# Nanobody mutants against the Enterobacterales fimbrial operon regulator

Target sequence: MIYPIFIKLIENRLWKEKNTKLIKTYDTKAIHQYLGKEIRSKRKAIGLTGEDLAKKLNVSQQQVSRYETAESKISFEKLLLISDVLDLNIQYLLKVIISDKFKIISDD

Starting nanobody: AVQLQASGGGFVQPGGSLRLSCAASGFGSIFPKIGWFRQAPGKEREFVSAIRWSDGSTYYADSVKGRFTISRDNSKNTVYLQMNSLRAEDTATYYCARPVGLSEGQFTRPDMVSVWGQGTQVTVSS

Predicted starting complex, target first:
Amino acid sequence: MIYPIFIKLIENRLWKEKNTKLIKTYDTKAIHQYLGKEIRSKRKAIGLTGEDLAKKLNVSQQQVSRYETAESKISFEKLLLISDVLDLNIQYLLKVIISDKFKIISDD
Amino acid sequence: AVQLQASGGGFVQPGGSLRLSCAASGFGSIFPKIGWFRQAPGKEREFVSAIRWSDGSTYYADSVKGRFTISRDNSKNTVYLQMNSLRAEDTATYYCARPVGLSEGQFTRPDMVSVWGQGTQVTVSS
């Protein structure tokens, strides 16, 4: 009679311990490195220089370099503009970003 | 890559109508705009009209509002420009284009076009 209740309590504790090792946060630096690499790759694939892209974004060429090397974070509005300019598949990029690849899992 | 193929130009008398077509392919963006620019002899290219694929939002230059209608056919990936009440000043080479930018101040500029199609001539003369 009591044995099933103990099993349930043990299972709940194991579930909590397992889930405590899940997501603490995202690796935001790795996310921006991924985005910067995709931007640079697509820009080069369509034949734009960093200066060409900078003009369309109304930013400096140095700022484009900082986006592409992840030295600067990219705001969501700027990412939408960059995706429109470069014809990036933003749905695919977001799918990759929210994947387990960029999750930081810690021990407790 | 985006490819744009324009057709439907021709000769028409003032007050007449023409319909331009632009077959578009190779989209990667979920919010592409496709539209039309025109260039009269001795003038710079100017914005005419655009449509946003995602929600069908339309944009027109003031000089063509009420006379031109832009539309799309999702089944054929084709954009149309219906030009009514044509005037001599509408005489130009018309280019299908992929304008980029989030605001009208951006995507109506010729230097904010990522892909140009080949031009098709529209001549309005008696």

All structures and binding effects here are computed estimates, untested by experiment.

## The loops facing target D87 and K56

The first mutant of the nanobody is G28->N/D111->S. G28 in CDR1 makes a backbone hydrogen bond to target D87, and D111 in CDR3 makes one to target K56. Predicted affinity goes up, and this mutant becomes the parent, the best design so far and the base for further mutations. Both bonds persist, and N28 also rests against target D87. That packing may help, but neither mutation is tested alone.

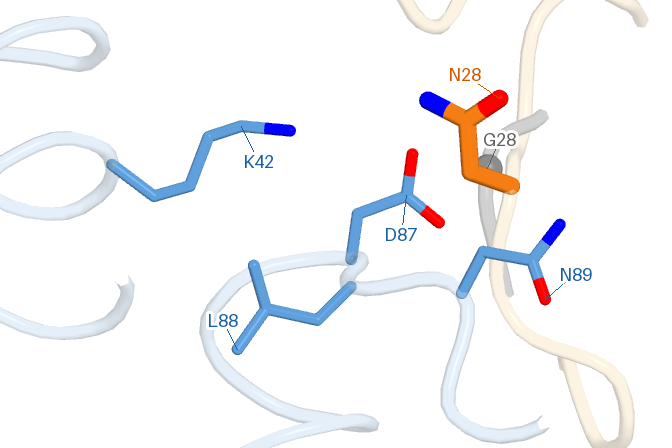
G28->N near target K42, D87, L88 and N89, with the old side chain gray, the new one orange and the target blue. Dashes in these pictures mark polar contacts in a single prediction; the text follows the consensus of the predictions, so the two can differ.

N28->D/I30->L changes the asparagine at target D87 and an isoleucine that, in this parent, lies against target Q91. This form is predicted to perform far worse than the parent. No reliable binding mode emerges. Repulsion between the new aspartate and target D87 is plausible, though the leucine's different branching may also matter.

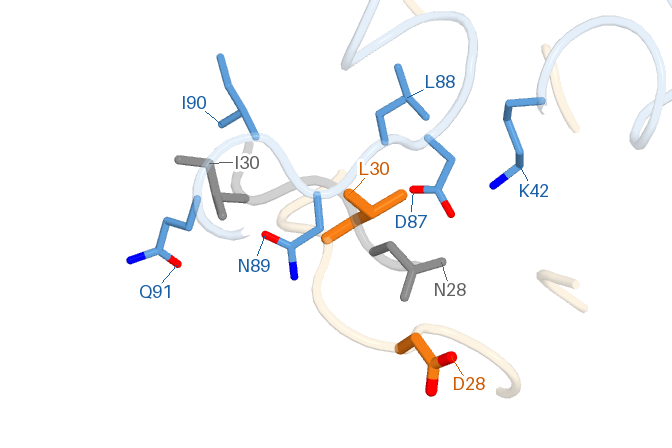
N28->D/I30->L overlaid on the parent's pose, near target D87, I90 and Q91.

V100->Y/M112->Y puts two aromatic rings into CDR3, where V100 touches target D84 and V85 and M112 leans on target K56. The mutant is modeled as a far worse binder than the parent. Y100 keeps the valine's partners and reaches target K56, but Y112 has no lasting contact. Binder L102 also loses target L81, and binder S111 loses its bond to target K56, suggesting that the added bulk unseats the loop.

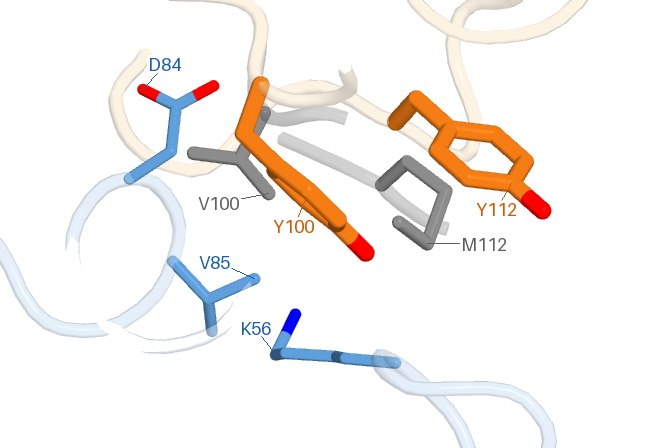
V100->Y/M112->Y with target K56, D84 and V85.

N28->G/R98->Y restores the glycine beside target D87 and replaces a CDR3 arginine that forms salt bridges with target D84 and D87 and bonds to the D84 backbone. According to the model, the pair likely weakens binding greatly. The nanobody cannot be placed with confidence. Tyrosine has no positive charge to offer the two aspartates, a probable cost, although the loss of N28 may contribute.

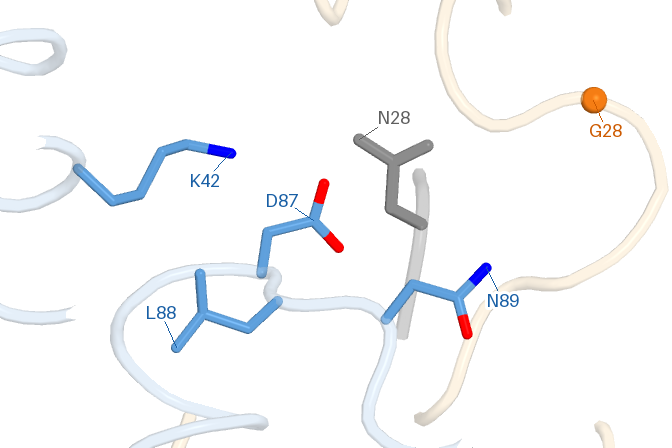
N28->G overlaid on the parent's pose, near target K42, D87, L88 and N89.

## The target helix at L80 to V85 and its flanks

L102->V shortens a CDR3 side chain that sits against target L80 and L81. The predicted outcome is a large loss of affinity. V102 only grazes target L81. Both side chains are hydrophobic, so the likely issue is reach: valine branches close to the backbone and seems too short to cover the two leucines.

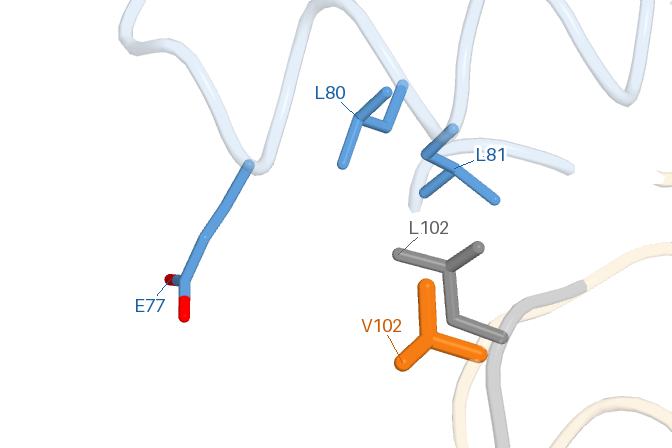
L102->V with target E77, L80 and L81.

K33->R/G101->S alters two partners of target D84: K33 forms a salt bridge with it, and G101 a backbone hydrogen bond. The modeled complex is likely much looser than the parent's, and its geometry is uncertain. Arginine keeps the charge but is bulkier, while serine adds a side chain and restricts the backbone. Either could spoil a close fit around the aspartate.

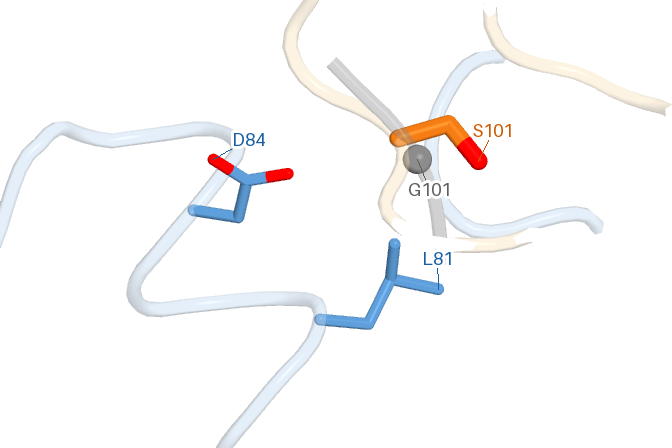
G101->S overlaid on the parent's pose, near target L81 and D84.

I30->M/V113->D replaces the isoleucine against target Q91 and a CDR3 valine that only brushes target K56. Predicted affinity drops sharply. No dependable pose is found, so contacts cannot explain the loss. An aspartate near a target lysine might look attractive, but this pair shows no sign of such a benefit.

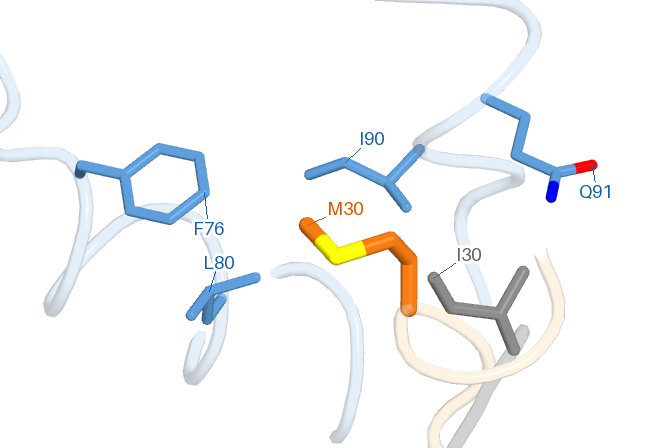
I30->M with target F76, L80, I90 and Q91.

F27->Y/N28->H changes neighbors in CDR1. F27 has marginal contact with target D87, while N28 packs against it and bonds to it through the backbone. This form is expected to perform far worse than the parent. Y27 remains marginal, and H28 keeps the backbone bond but loses the packing. The histidine ring may fit poorly, though so small a contact change hardly explains so large a loss.

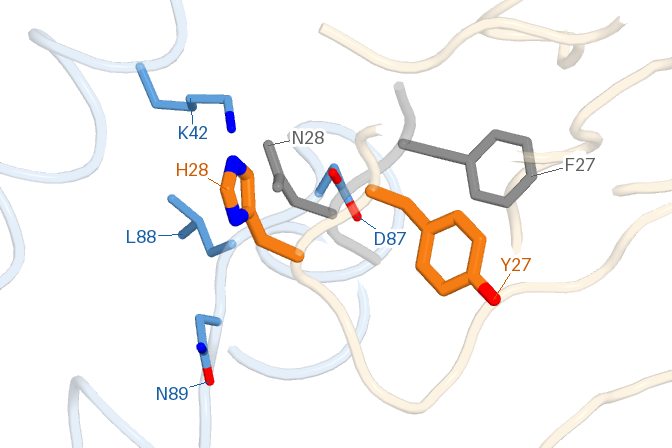
F27->Y/N28->H with target K42, D87, L88 and N89.

N28->E/K33->R swaps the asparagine at target D87 for an acid, and the lysine paired with target D84 for arginine. The mutant is predicted to be a far worse binder than the parent, and it has no well-defined placement. As with aspartate at position 28, repulsion from target D87 is plausible. However, K33->R has now appeared in two poor mutants and could share the blame.

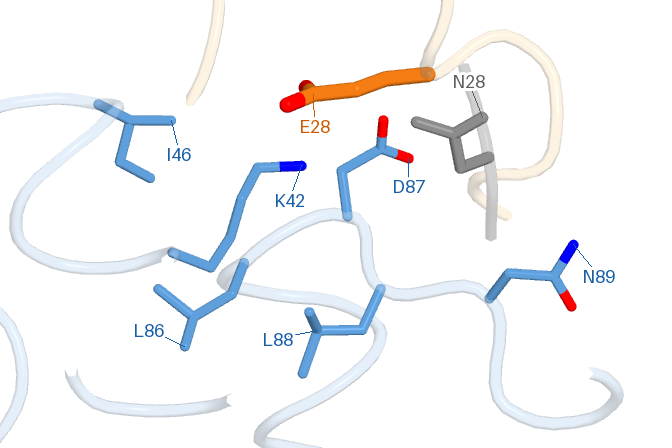
N28->E overlaid on the parent's pose, near target K42, I46, D87 and N89.

## The residues around target D84

P32->A replaces a CDR1 proline that has no consistent contact with the target. The model indicates that it likely enhances binding, and it joins G28->N/D111->S in the new parent. A32 itself only skims target D84, but binder S29 now hydrogen-bonds to and packs against that aspartate, and binder F31 gains contact with target L80. Removing the rigid proline ring probably lets its neighbors settle onto the helix.

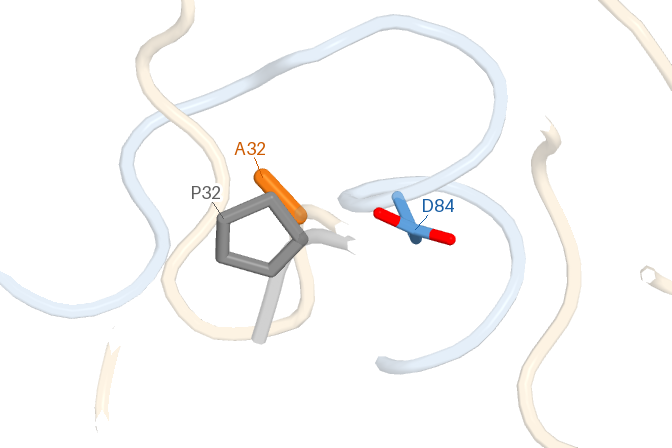
P32->A with target D84.

F31->Q/G101->L removes the ring lying on target L80 and D84 and enlarges the glycine whose backbone bonds to target D84. The computed complex is likely far looser than the parent's, with no trustworthy pose. Glutamine may be too polar for the leucine surface, and a leucine at position 101 may crowd the helix. The two effects cannot be separated here.

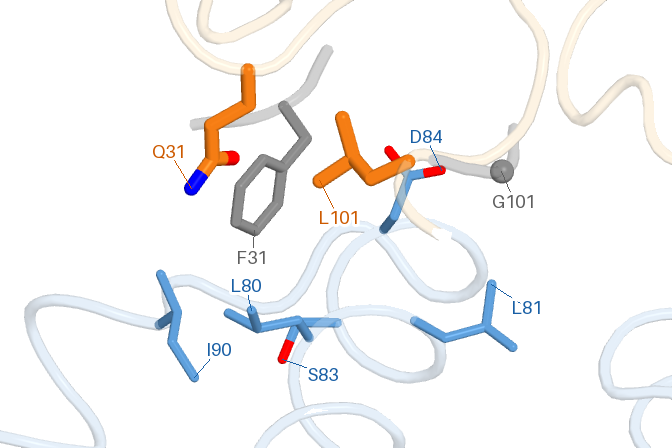
F31->Q/G101->L with target L80, L81, S83, D84 and I90.

R98->H changes only the arginine that bridges target D84 and D87. A loss of affinity is predicted. H98 makes just a glancing contact with target D87, and both salt bridges and the bond to the D84 backbone disappear. New packing of binder S29 against target D87 does not make up for them. Like tyrosine, histidine is mostly uncharged, which probably suits this acidic pair poorly.

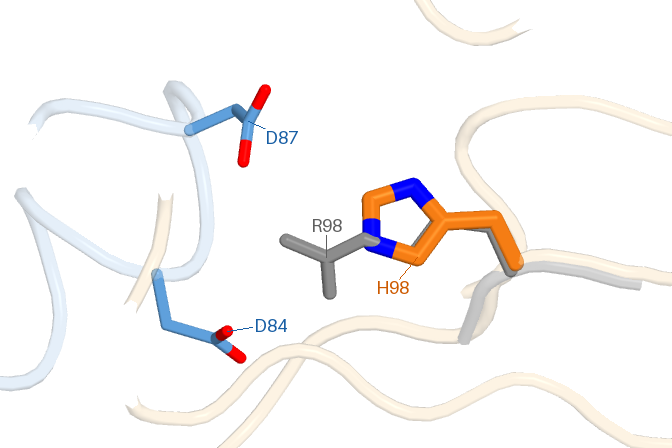
R98->H with target D84 and D87.

S29->K puts a positive charge in place of a serine that packs against target D84 and hydrogen-bonds to both D84 and D87. The modeled complex is likely much looser than the parent's. K29 finds no stable partner, binder I30 loses target I90, and binder L102 loses target L80 and D84. Binder N28 gains a bond to the target L88 backbone and binder F31 gains target S83 and I90, suggesting a shifted pose. Lysine is probably too long for this spot despite its complementary charge.

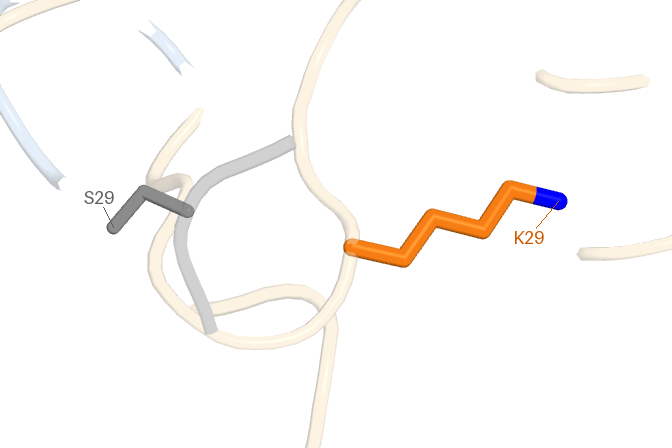
S29->K, with the parent overlaid on the mutant's pose.

## CDR1 and the edge at target K56

N28->T replaces an asparagine that, in this parent, packs against target D87 and bonds to it through both backbone and side chain. This form is predicted to perform worse than the parent. T28 still hydrogen-bonds to target D87, now to its backbone too, but no longer packs against it. Binder S29 moves its packing from target D84 to D87. The branched threonine may fit less snugly even with its hydrogen bonds in place.

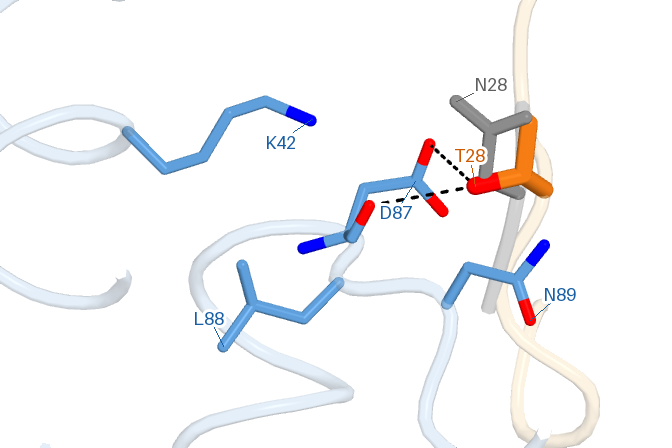
N28->T with target K42, D87, L88 and N89.

F31->K exchanges the aromatic ring on target L80 and D84 for a flexible, charged chain. The mutant is modeled as a far worse binder than the parent, with no credible binding mode. The result agrees with the glutamine-containing mutant and suggests that covering target L80 matters more here than offering a charge to target D84.

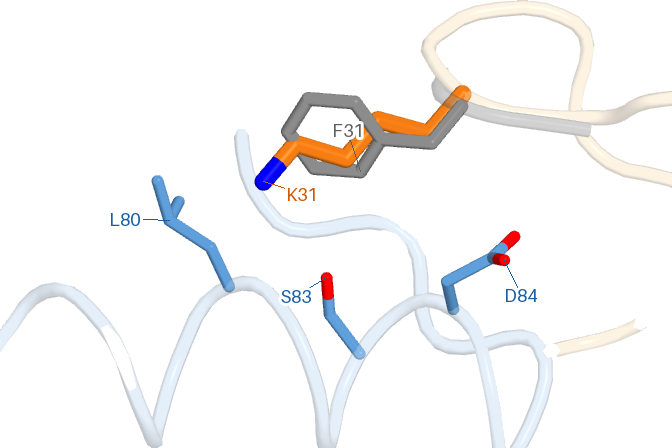
F31->K overlaid on the parent's pose, near target L80, S83 and D84.

G26->M adds a long side chain to a CDR1 position in faint contact with target D87. By the model's estimate, it likely has no real effect on binding, and the parent is kept. M26 makes no sustained contact. Binder V113 gains a backbone bond to target K56, while binder S29 and L102 stop packing against target D84. These shifts may offset each other.

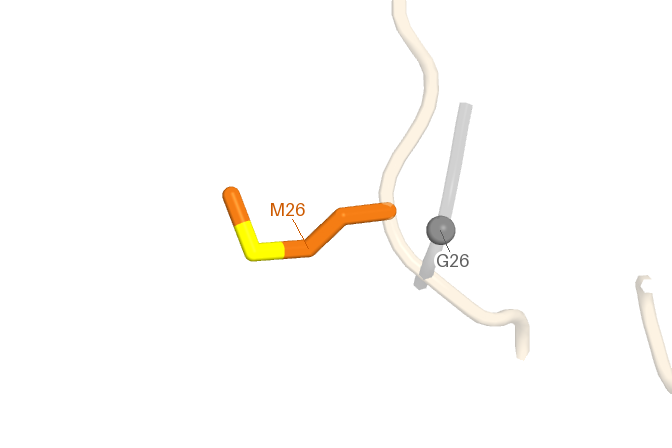
G26->M, with no target residue near enough to draw.

M112->D places an acid where methionine lies against target K56. The prediction is a large loss of affinity, and the pose is unresolved. Methionine probably covers the hydrocarbon stretch of the lysine, which a short, charged aspartate would do poorly. The tyrosine tried here earlier also fails to hold that contact.

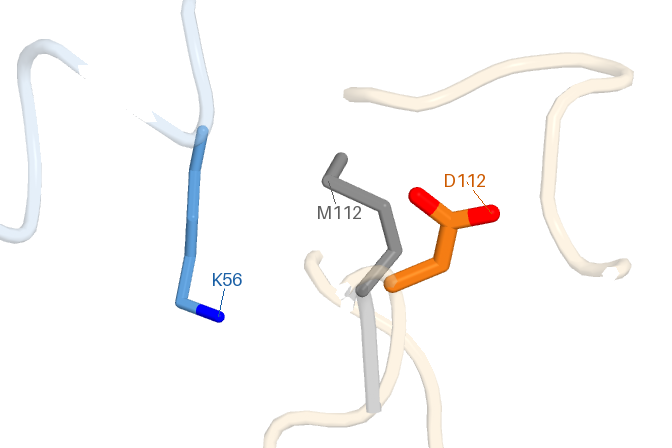
M112->D overlaid on the parent's pose, near target K56.

## The whole interface

The best design carries G28->N/P32->A/D111->S. It is predicted to bind far better than the starting nanobody, with moderate confidence in the modeled interface.

Final sequence: AVQLQASGGGFVQPGGSLRLSCAASGFNSIFAKIGWFRQAPGKEREFVSAIRWSDGSTYYADSVKGRFTISRDNSKNTVYLQMNSLRAEDTATYYCARPVGLSEGQFTRPSMVSVWGQGTQVTVSS

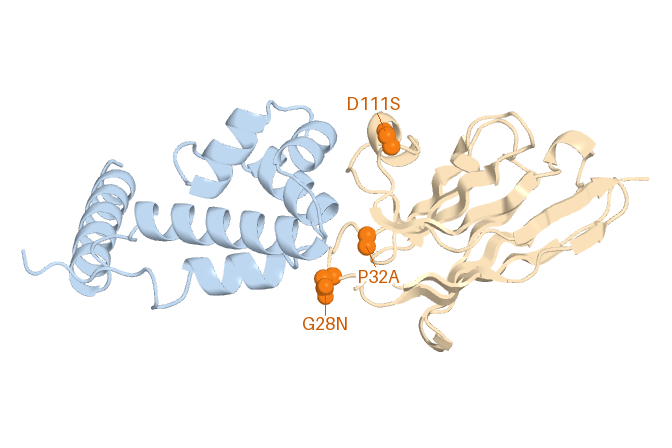
The final complex, with the target pale blue, the binder pale orange and the side chains changed by G28->N/P32->A/D111->S as orange spheres.

The predictions favor a binder that surrounds target D84 and D87. Binder R98 bridges both, K33 pairs with D84, and G101 bonds to it through the backbone. Compact polar side chains complete the network, with asparagine favored at binder position 28 and serine at 29. Alanine is favored over proline at 32, apparently because it lets CDR1 sit closer.

Around this core, the predictions favor hydrophobic side chains with enough reach: F31 and L102 over target L80, L102 also on target L81, and M112 along target K56. Binder I30 and V100 add packing on target I90 and V85, respectively, though neither is changed alone.

The single mutations to avoid in the binder are lysine at 29 or 31, histidine at 98, threonine at 28, valine at 102 and aspartate at 112. Acids at 28, arginine at 33, side chains at 101 and tyrosines at 100 and 112 also look unfavorable, but only on the evidence of paired mutations. In these models, a nearby opposite charge on the target is not enough to justify giving up a side chain that fits.